Substitutions in a nanobody against a DUF7352 domain-containing protein

A phenylalanine ends the chain of the target, a DUF7352 domain-containing protein, and the starting nanobody gathers around its ring. Every structure and binding effect here is computed, and none is measured.

Target sequence: MSKILKHYIMPSADVQHIEVPIGSQLISVIEQRDCIVVYALVDDPDREKEKVPVMCVGTGWDIKVPDDHYILRLIGTVKVGELVWHVLELQDINELPF

Starting nanobody: QVQLVESGGGSVQAGGSLRLSCAASGYTSSIIAMGWFRQAPGKEREGVAALLNNGKVLYYADSVKGRFTVSLDNAKNTVYLQMNSLKPEDTALYYCAALALVDLGLGLVREELYWGQGTQVTVSA

Backbone model:
Amino acid sequence: MSKILKHYIMPSADVQHIEVPIGSQLISVIEQRDCIVVYALVDDPDREKEKVPVMCVGTGWDIKVPDDHYILRLIGTVKVGELVWHVLELQDINELPF
Amino acid sequence: QVQLVESGGGSVQAGGSLRLSCAASGYTSSIIAMGWFRQAPGKEREGVAALLNNGKVLYYADSVKGRFTVSLDNAKNTVYLQMNSLKPEDTALYYCAALALVDLGLGLVREELYWGQGTQVTVSA
Repeated sequence: MSKILKHYIMPSADVQHIEVPIGSQLISVIEQRDCIVVYALVDDPDREKEKVPVMCVGTGWDIKVPDDHYILRLIGTVKVGELVWHVLELQDINELPF
Repeated sequence: QVQLVESGGGSVQAGGSLRLSCAASGYTSSIIAMGWFRQAPGKEREGVAALLNNGKVLYYADSVKGRFTVSLDNAKNTVYLQMNSLKPEDTALYYCAALALVDLGLGLVREELYWGQGTQVTVSA
């Protein structure tokens, strides 16, 4: 049974991890009560968890992606107060099917 | 969806050079990475070199470091493998591969891996 579950993240220059069952996808980001919330579509909540690397960066920041990662895609952009945050999903190079 | 066509294979003596090309067509805007694999008879397929669509090299196999160079021409959607100082051990069928991020809608994506037909490289002693 699929569910949409929420995960809180914080602005940071460092990589953060969102724990979701294997096969889950991050699908959106919103502001909720001054927090940055990432939603995941979870097909099987009982499946073993994986750590999905993300970055949450401000407009104009230098983005220093670790050498063993790359930016897969933009999940979304949100405004919290007067500040704008961009949530990027990363991919570990060692976990590519490549 | 995405079609890959390799060229540039052939026979060469040890110490020689070859340049492989792989042209992508179709939904090429979905490609996030391209690379080269090889498989010799009786051996497992191995990754040789790969790069992201922005030109960043992801890896080289240890056996080819310093001898092979992977590069990308985004205007032509073509990845190259410059193979120098070739050894008999480099003899293999070389495959081009592309990793694409397919938009399924509603915030969902799927990674898909596309393969070319392969081009033979033969290095004689």

Numbering runs sequentially along each chain, without an antibody scheme. Binder Ala33, Phe37, Ala50, Tyr59, Ala97, Leu99 and Leu113 surround that terminal residue, target Phe98. The binder's CDR1 and CDR2 loops meet target Tyr70, while CDR3 reaches target Gln25, Leu72 and Arg73. Each candidate carries substitutions in the binder and is compared with the baseline, the best design so far.

Leu52Tyr/Gly107Ala is predicted to be very unfavorable for binding. In the baseline, CDR2 Leu52 rests against target Tyr70, and the backbone of CDR3 Gly107 hydrogen-bonds to target Arg73. The candidate has no reliable pose, so its contacts cannot be read. Either larger side chain might crowd its surroundings.

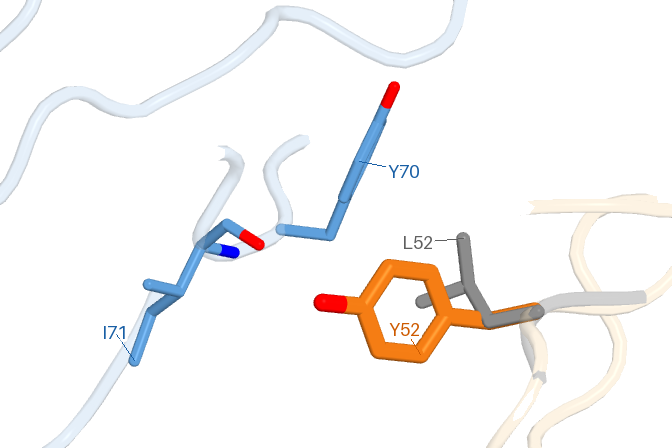
Leu52Tyr overlaid on the baseline pose near target Tyr70 and Ile71, with the old side chain gray, the new one orange and target residues blue. In every panel, a dashed line is a polar contact in that particular model; a bond that most other predictions lack is treated as absent in the text.

Leu58Glu/Leu101Glu produces much weaker predicted binding. CDR2 Leu58 normally covers target Ile93, and CDR3 Leu101 lies against target Leu72 and Arg73. No dependable pose emerges. Glutamate could in principle pair with arginine, but placing charges against nonpolar side chains probably costs more.

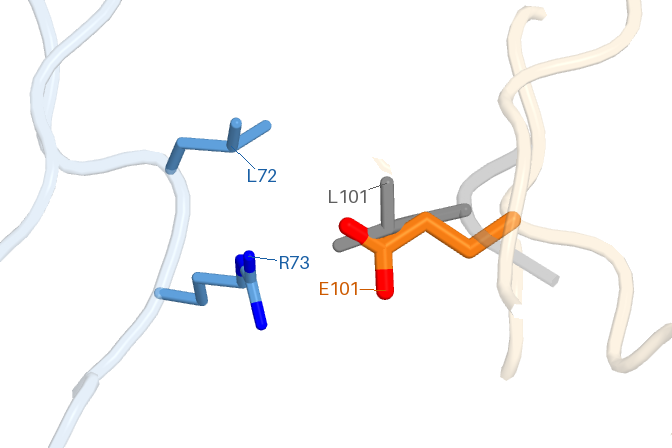
Leu101Glu overlaid on the baseline pose beside target Leu72 and Arg73.

Introduce Leu108Pro/Val109Leu and the computed result is a steep decline in binding. In CDR3, Leu108 contacts target Gln25 and Leu41, while Val109 leans on target Arg73 and bonds through its backbone to target Gln25. The candidate's placement is uncertain. Proline restricts the backbone and may distort this stretch, though the bulkier leucine could also contribute.

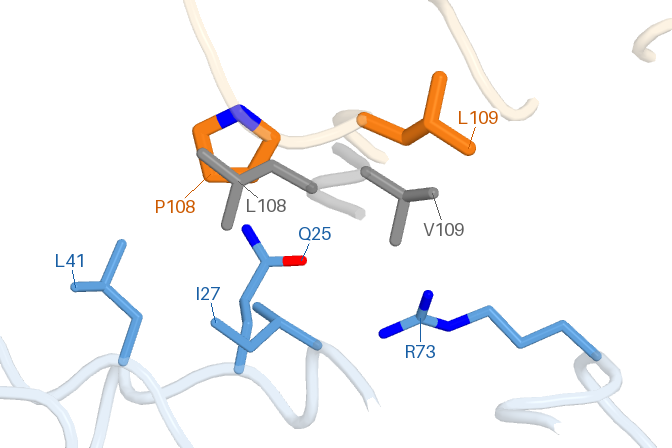
Leu108Pro/Val109Leu overlaid on the baseline pose near target Gln25, Ile27, Leu41 and Arg73.

The Leu99Phe/Leu108Ser variant is expected to lose much of its affinity. CDR3 Leu99 sits against target Pro97 and Phe98, where an extra ring may not fit, and serine offers little of Leu108's nonpolar surface. With no trustworthy pose, both explanations remain guesses.

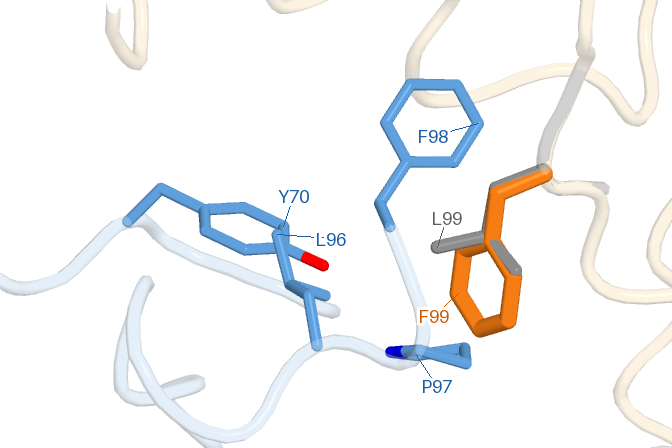
Leu99Phe overlaid on the baseline pose near target Tyr70, Leu96, Pro97 and Phe98.

Leu52Phe/Leu108Val is strongly unfavorable for modelled binding. Both positions stay hydrophobic, yet the candidate finds no convincing pose. Shape may matter here, since phenylalanine is broader than the leucine beside target Tyr70, and valine has less reach toward target Gln25 and Leu41.

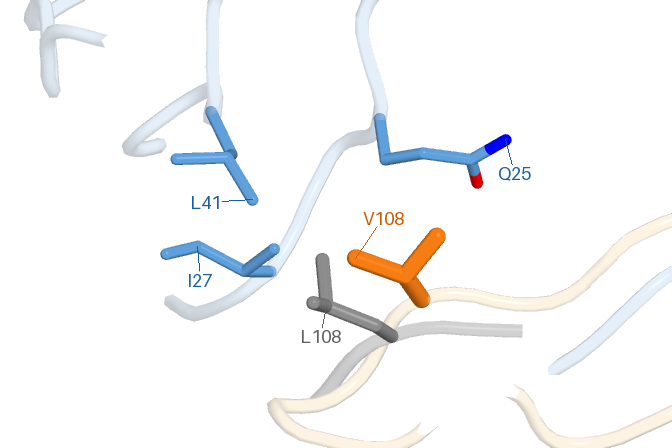
Leu108Val near target Gln25, Ile27 and Leu41.

What Leu52Gln/Leu113Gly produces is far weaker computed binding. A polar amide replaces the leucine against target Tyr70, and CDR3 position 113 gives up the side chain that helps enclose target Phe98. The pose is again unresolved, plausibly because both aromatic rings lose nonpolar cover.

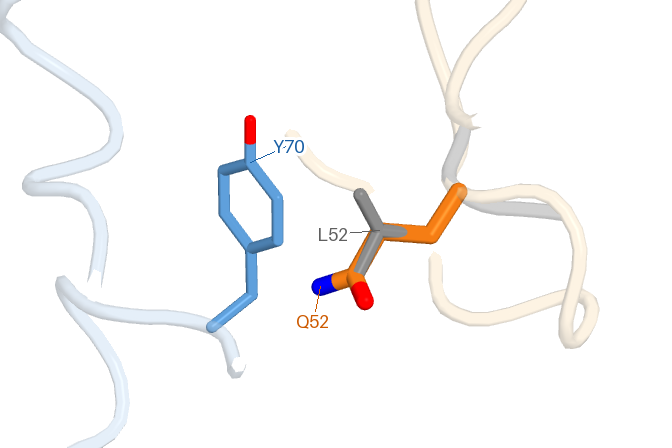
Leu52Gln overlaid on the baseline pose beside target Tyr70.

With Ala98Gly/Leu99Phe comes a predicted decline in binding. Binder Ala98 only grazes target Phe98, whereas Leu99 presses against it, and the candidate cannot be placed reliably. Both candidates carrying Leu99Phe fall behind, which hints at limited room without isolating the cause. The starting design remains the baseline.

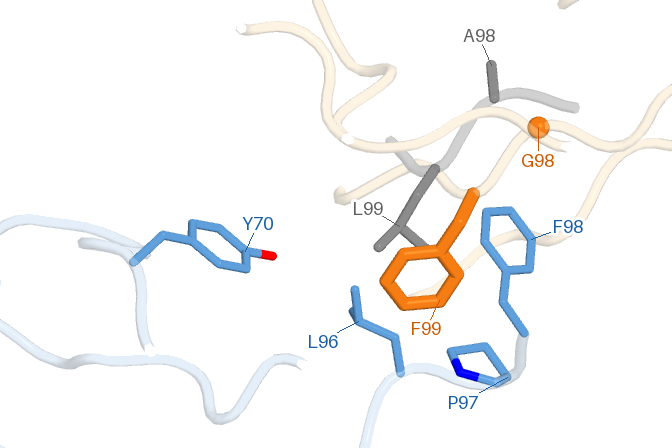
Ala98Gly/Leu99Phe near target Tyr70, Leu96, Pro97 and Phe98.

The Ile32Tyr/Asn53Asp variant is predicted to gain affinity. In CDR1, Ile32 touches only target Tyr70, but tyrosine also spreads onto target Leu72 and Leu96. In CDR2, Asn53 has no lasting contact, while aspartate hydrogen-bonds to target Tyr70. A broad ring suits this nonpolar patch, and a carboxylate is a good acceptor for a tyrosine hydroxyl, so either may help. Both enter the baseline.

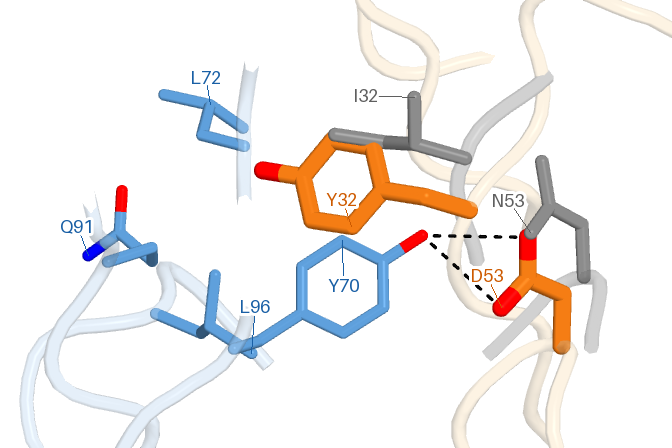
Ile32Tyr/Asn53Asp with target Tyr70, Leu72, Gln91 and Leu96.

Ala33Val/Glu111Lys is favorable for predicted binding. CDR1 Val33 keeps alanine's contact with target Phe98 and adds target Leu96, apparently filling spare room. In CDR3, Glu111 merely brushes target Leu96 and Pro97, whereas lysine hydrogen-bonds to target Gln91. Binder Tyr32 also leaves target Leu96 and bonds to target Gln91. The gain cannot be divided between the substitutions, and both carry forward.

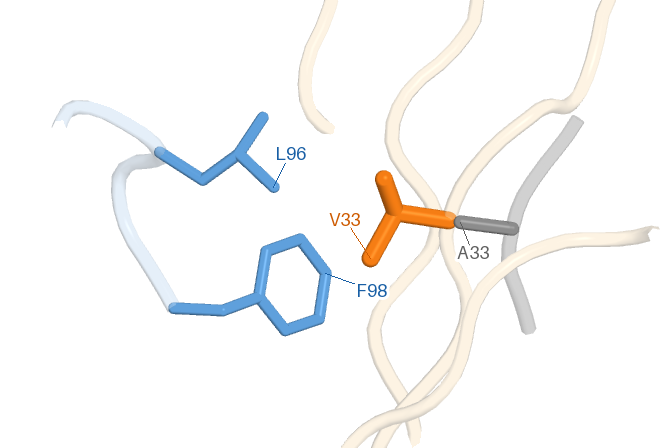
Ala33Val beside target Leu96 and Phe98.

Leu58Ile/Tyr59Arg produces tighter modelled binding. Isoleucine retains leucine's contact with target Ile93. CDR2 Tyr59 still lies against target Phe98 in the baseline, but no longer makes the starting design's hydrogen bond to that residue's backbone. Arginine supplies both packing and bond, and its positive charge may suit the end of the target chain. The pair joins the baseline.

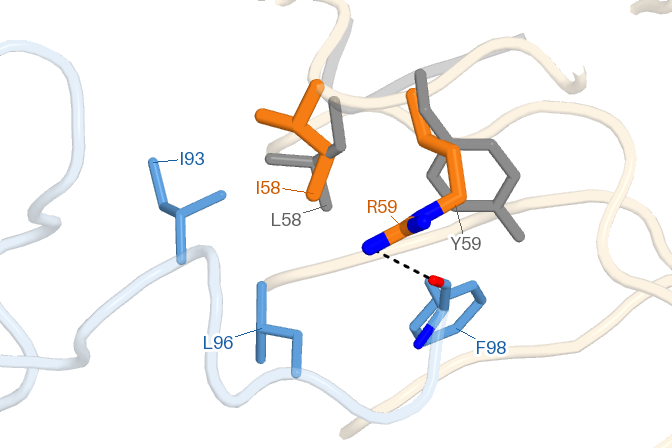
Leu58Ile/Tyr59Arg with target Ile93, Leu96 and Phe98.

Introduce Lys56Met/Val109Asp and predicted binding declines. CDR2 Lys56 hydrogen-bonds to the backbone of target Asp67, whereas methionine only skims target Asp67 and Ile93. Binder Asp109 keeps valine's contacts and adds a hydrogen bond to target Gln25 and a salt bridge to target Arg73. These additions may not repay the lost lysine bond or the cost of stripping water from a carboxylate.

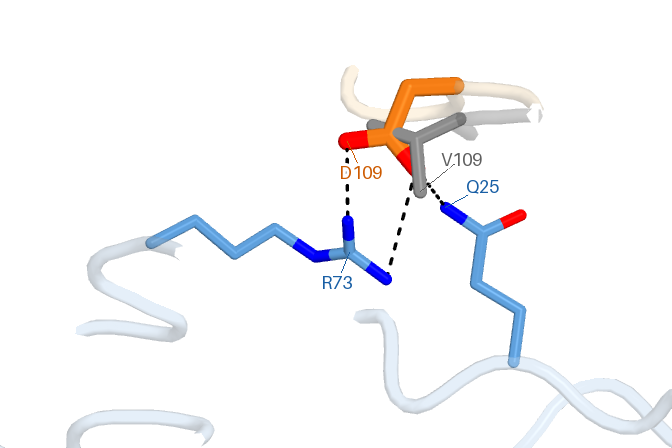
Val109Asp beside target Gln25 and Arg73.

The Leu52Asp/Asp53Thr variant is expected to lose affinity sharply. Neither new residue holds a steady contact, so their packing and hydrogen bonding with target Tyr70 vanish. Binder Ile58 gains target Leu96, but Leu99 loses target Phe98 and Leu108 loses target Gln25. Releasing the tyrosine seems to unsettle the wider interface.

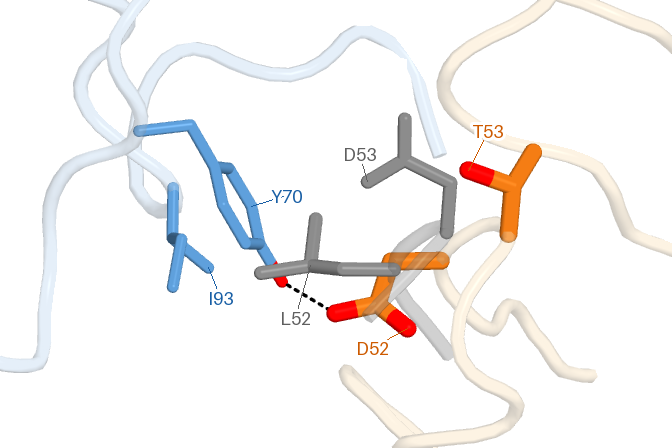
Leu52Asp/Asp53Thr near target Tyr70 and Ile93.

Gly107Leu/Leu108Ala is computed to be unfavorable for binding. Binder Leu107 reaches target Ile27 but forfeits glycine's backbone bond to target Arg73. Ala108 scarcely reaches target Gln25, the partner Leu108 retains in the baseline. Moving the bulk back by one residue appears to be a poor trade.

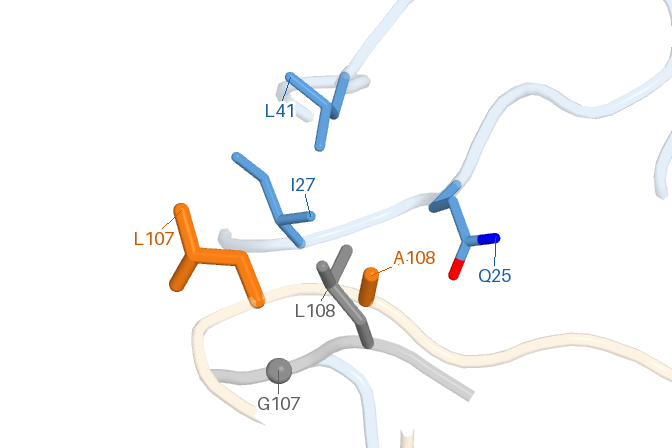
Gly107Leu/Leu108Ala near target Gln25, Ile27 and Leu41.

What Tyr32Phe/Leu52Gly produces is much weaker predicted binding. Binder Phe32 keeps target Leu72, but lacks the hydroxyl to bond with target Gln91 and slips off target Tyr70, which Gly52 hardly meets. Binder Arg59 stops packing against target Phe98, although Ile58 picks up target Leu96. Uncovering target Tyr70 from both sides is a likely cause.

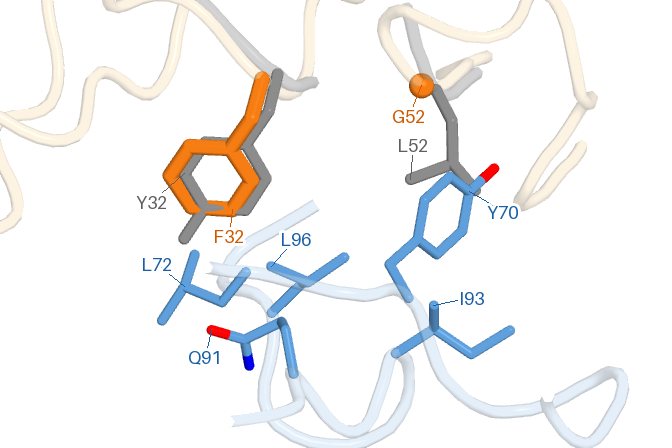
Tyr32Phe/Leu52Gly near target Tyr70, Leu72, Gln91, Ile93 and Leu96.

Leu101Asn/Leu108Gly brings a decline in modelled binding. Binder Asn101 keeps target Leu72 but loses target Arg73. Gly108 exchanges firm contact with target Gln25 for glancing ones with target Gln25, Leu26, Ile27 and Arg73. Binder Tyr32 gains packing against target Gln91, which apparently cannot offset the missing leucine surfaces.

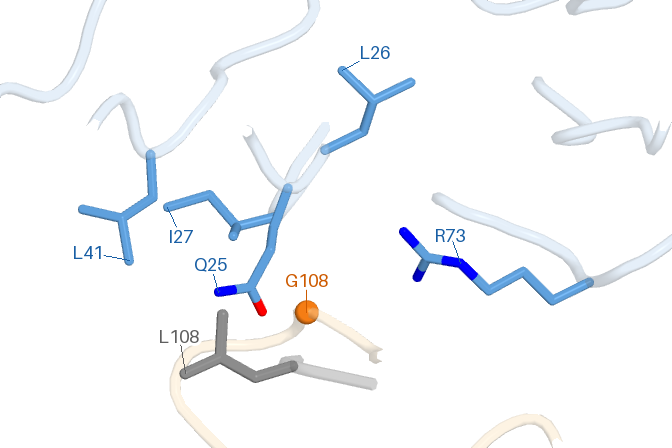
Leu108Gly near target Gln25, Leu26, Ile27, Leu41 and Arg73.

The Lys56Arg/Arg59Tyr variant is predicted to lose affinity. Binder Arg56 preserves the bond to the backbone of target Asp67 and adds packing there. Restored Tyr59 touches target Phe98 without arginine's hydrogen bond, and binder Leu99 loses that residue too. This supports a role for Arg59, though no candidate changes it alone.

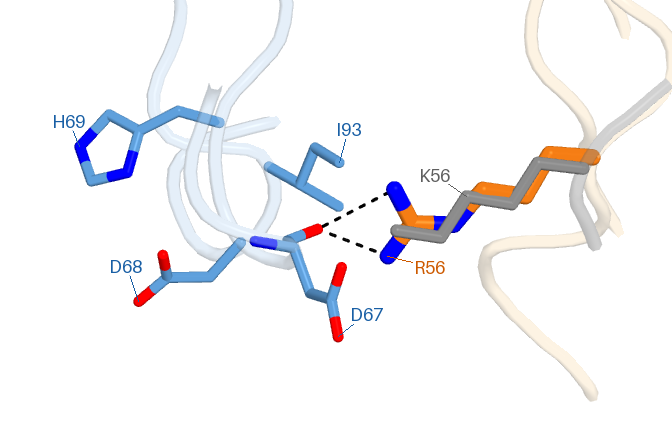
Lys56Arg near target Asp67, Asp68, His69 and Ile93.

The best design overall carries Ile32Tyr/Ala33Val/Asn53Asp/Leu58Ile/Tyr59Arg/Glu111Lys. It is predicted to bind far better than the start, and its interface is modelled with confidence.

Final nanobody: QVQLVESGGGSVQAGGSLRLSCAASGYTSSIYVMGWFRQAPGKEREGVAALLDNGKVIRYADSVKGRFTVSLDNAKNTVYLQMNSLKPEDTALYYCAALALVDLGLGLVRKELYWGQGTQVTVSA

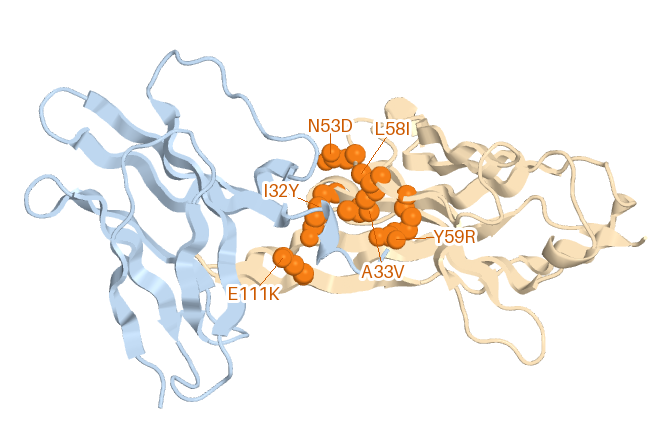
The final complex, with the target pale blue, the binder pale orange and the side chains that differ from the start as orange spheres.

The predictions favor a close nonpolar enclosure for target Phe98, built from binder Val33, Phe37, Ala50, Ala97, Leu99 and Leu113, with Arg59 bonding to the target backbone. Around target Tyr70 they favor an aromatic residue at binder position 32, leucine at 52 and an acceptor such as aspartate at 53. Binder Tyr32 and Lys111 provide hydrogen bonds to target Gln91, Lys56 bonds to the backbone of target Asp67, and Ile58 covers target Ile93. In CDR3, they favor leucines at 101 and 108 against target Leu72, Arg73 and Gln25, with the backbone bonds of Gly107 and Val109 intact.

Because substitutions come in pairs, each individual preference is an inference. The computed results argue against replacing Leu52 or Leu108, enlarging Gly107 or Leu99, and trading nonpolar contacts for acidic side chains, even where a salt bridge forms.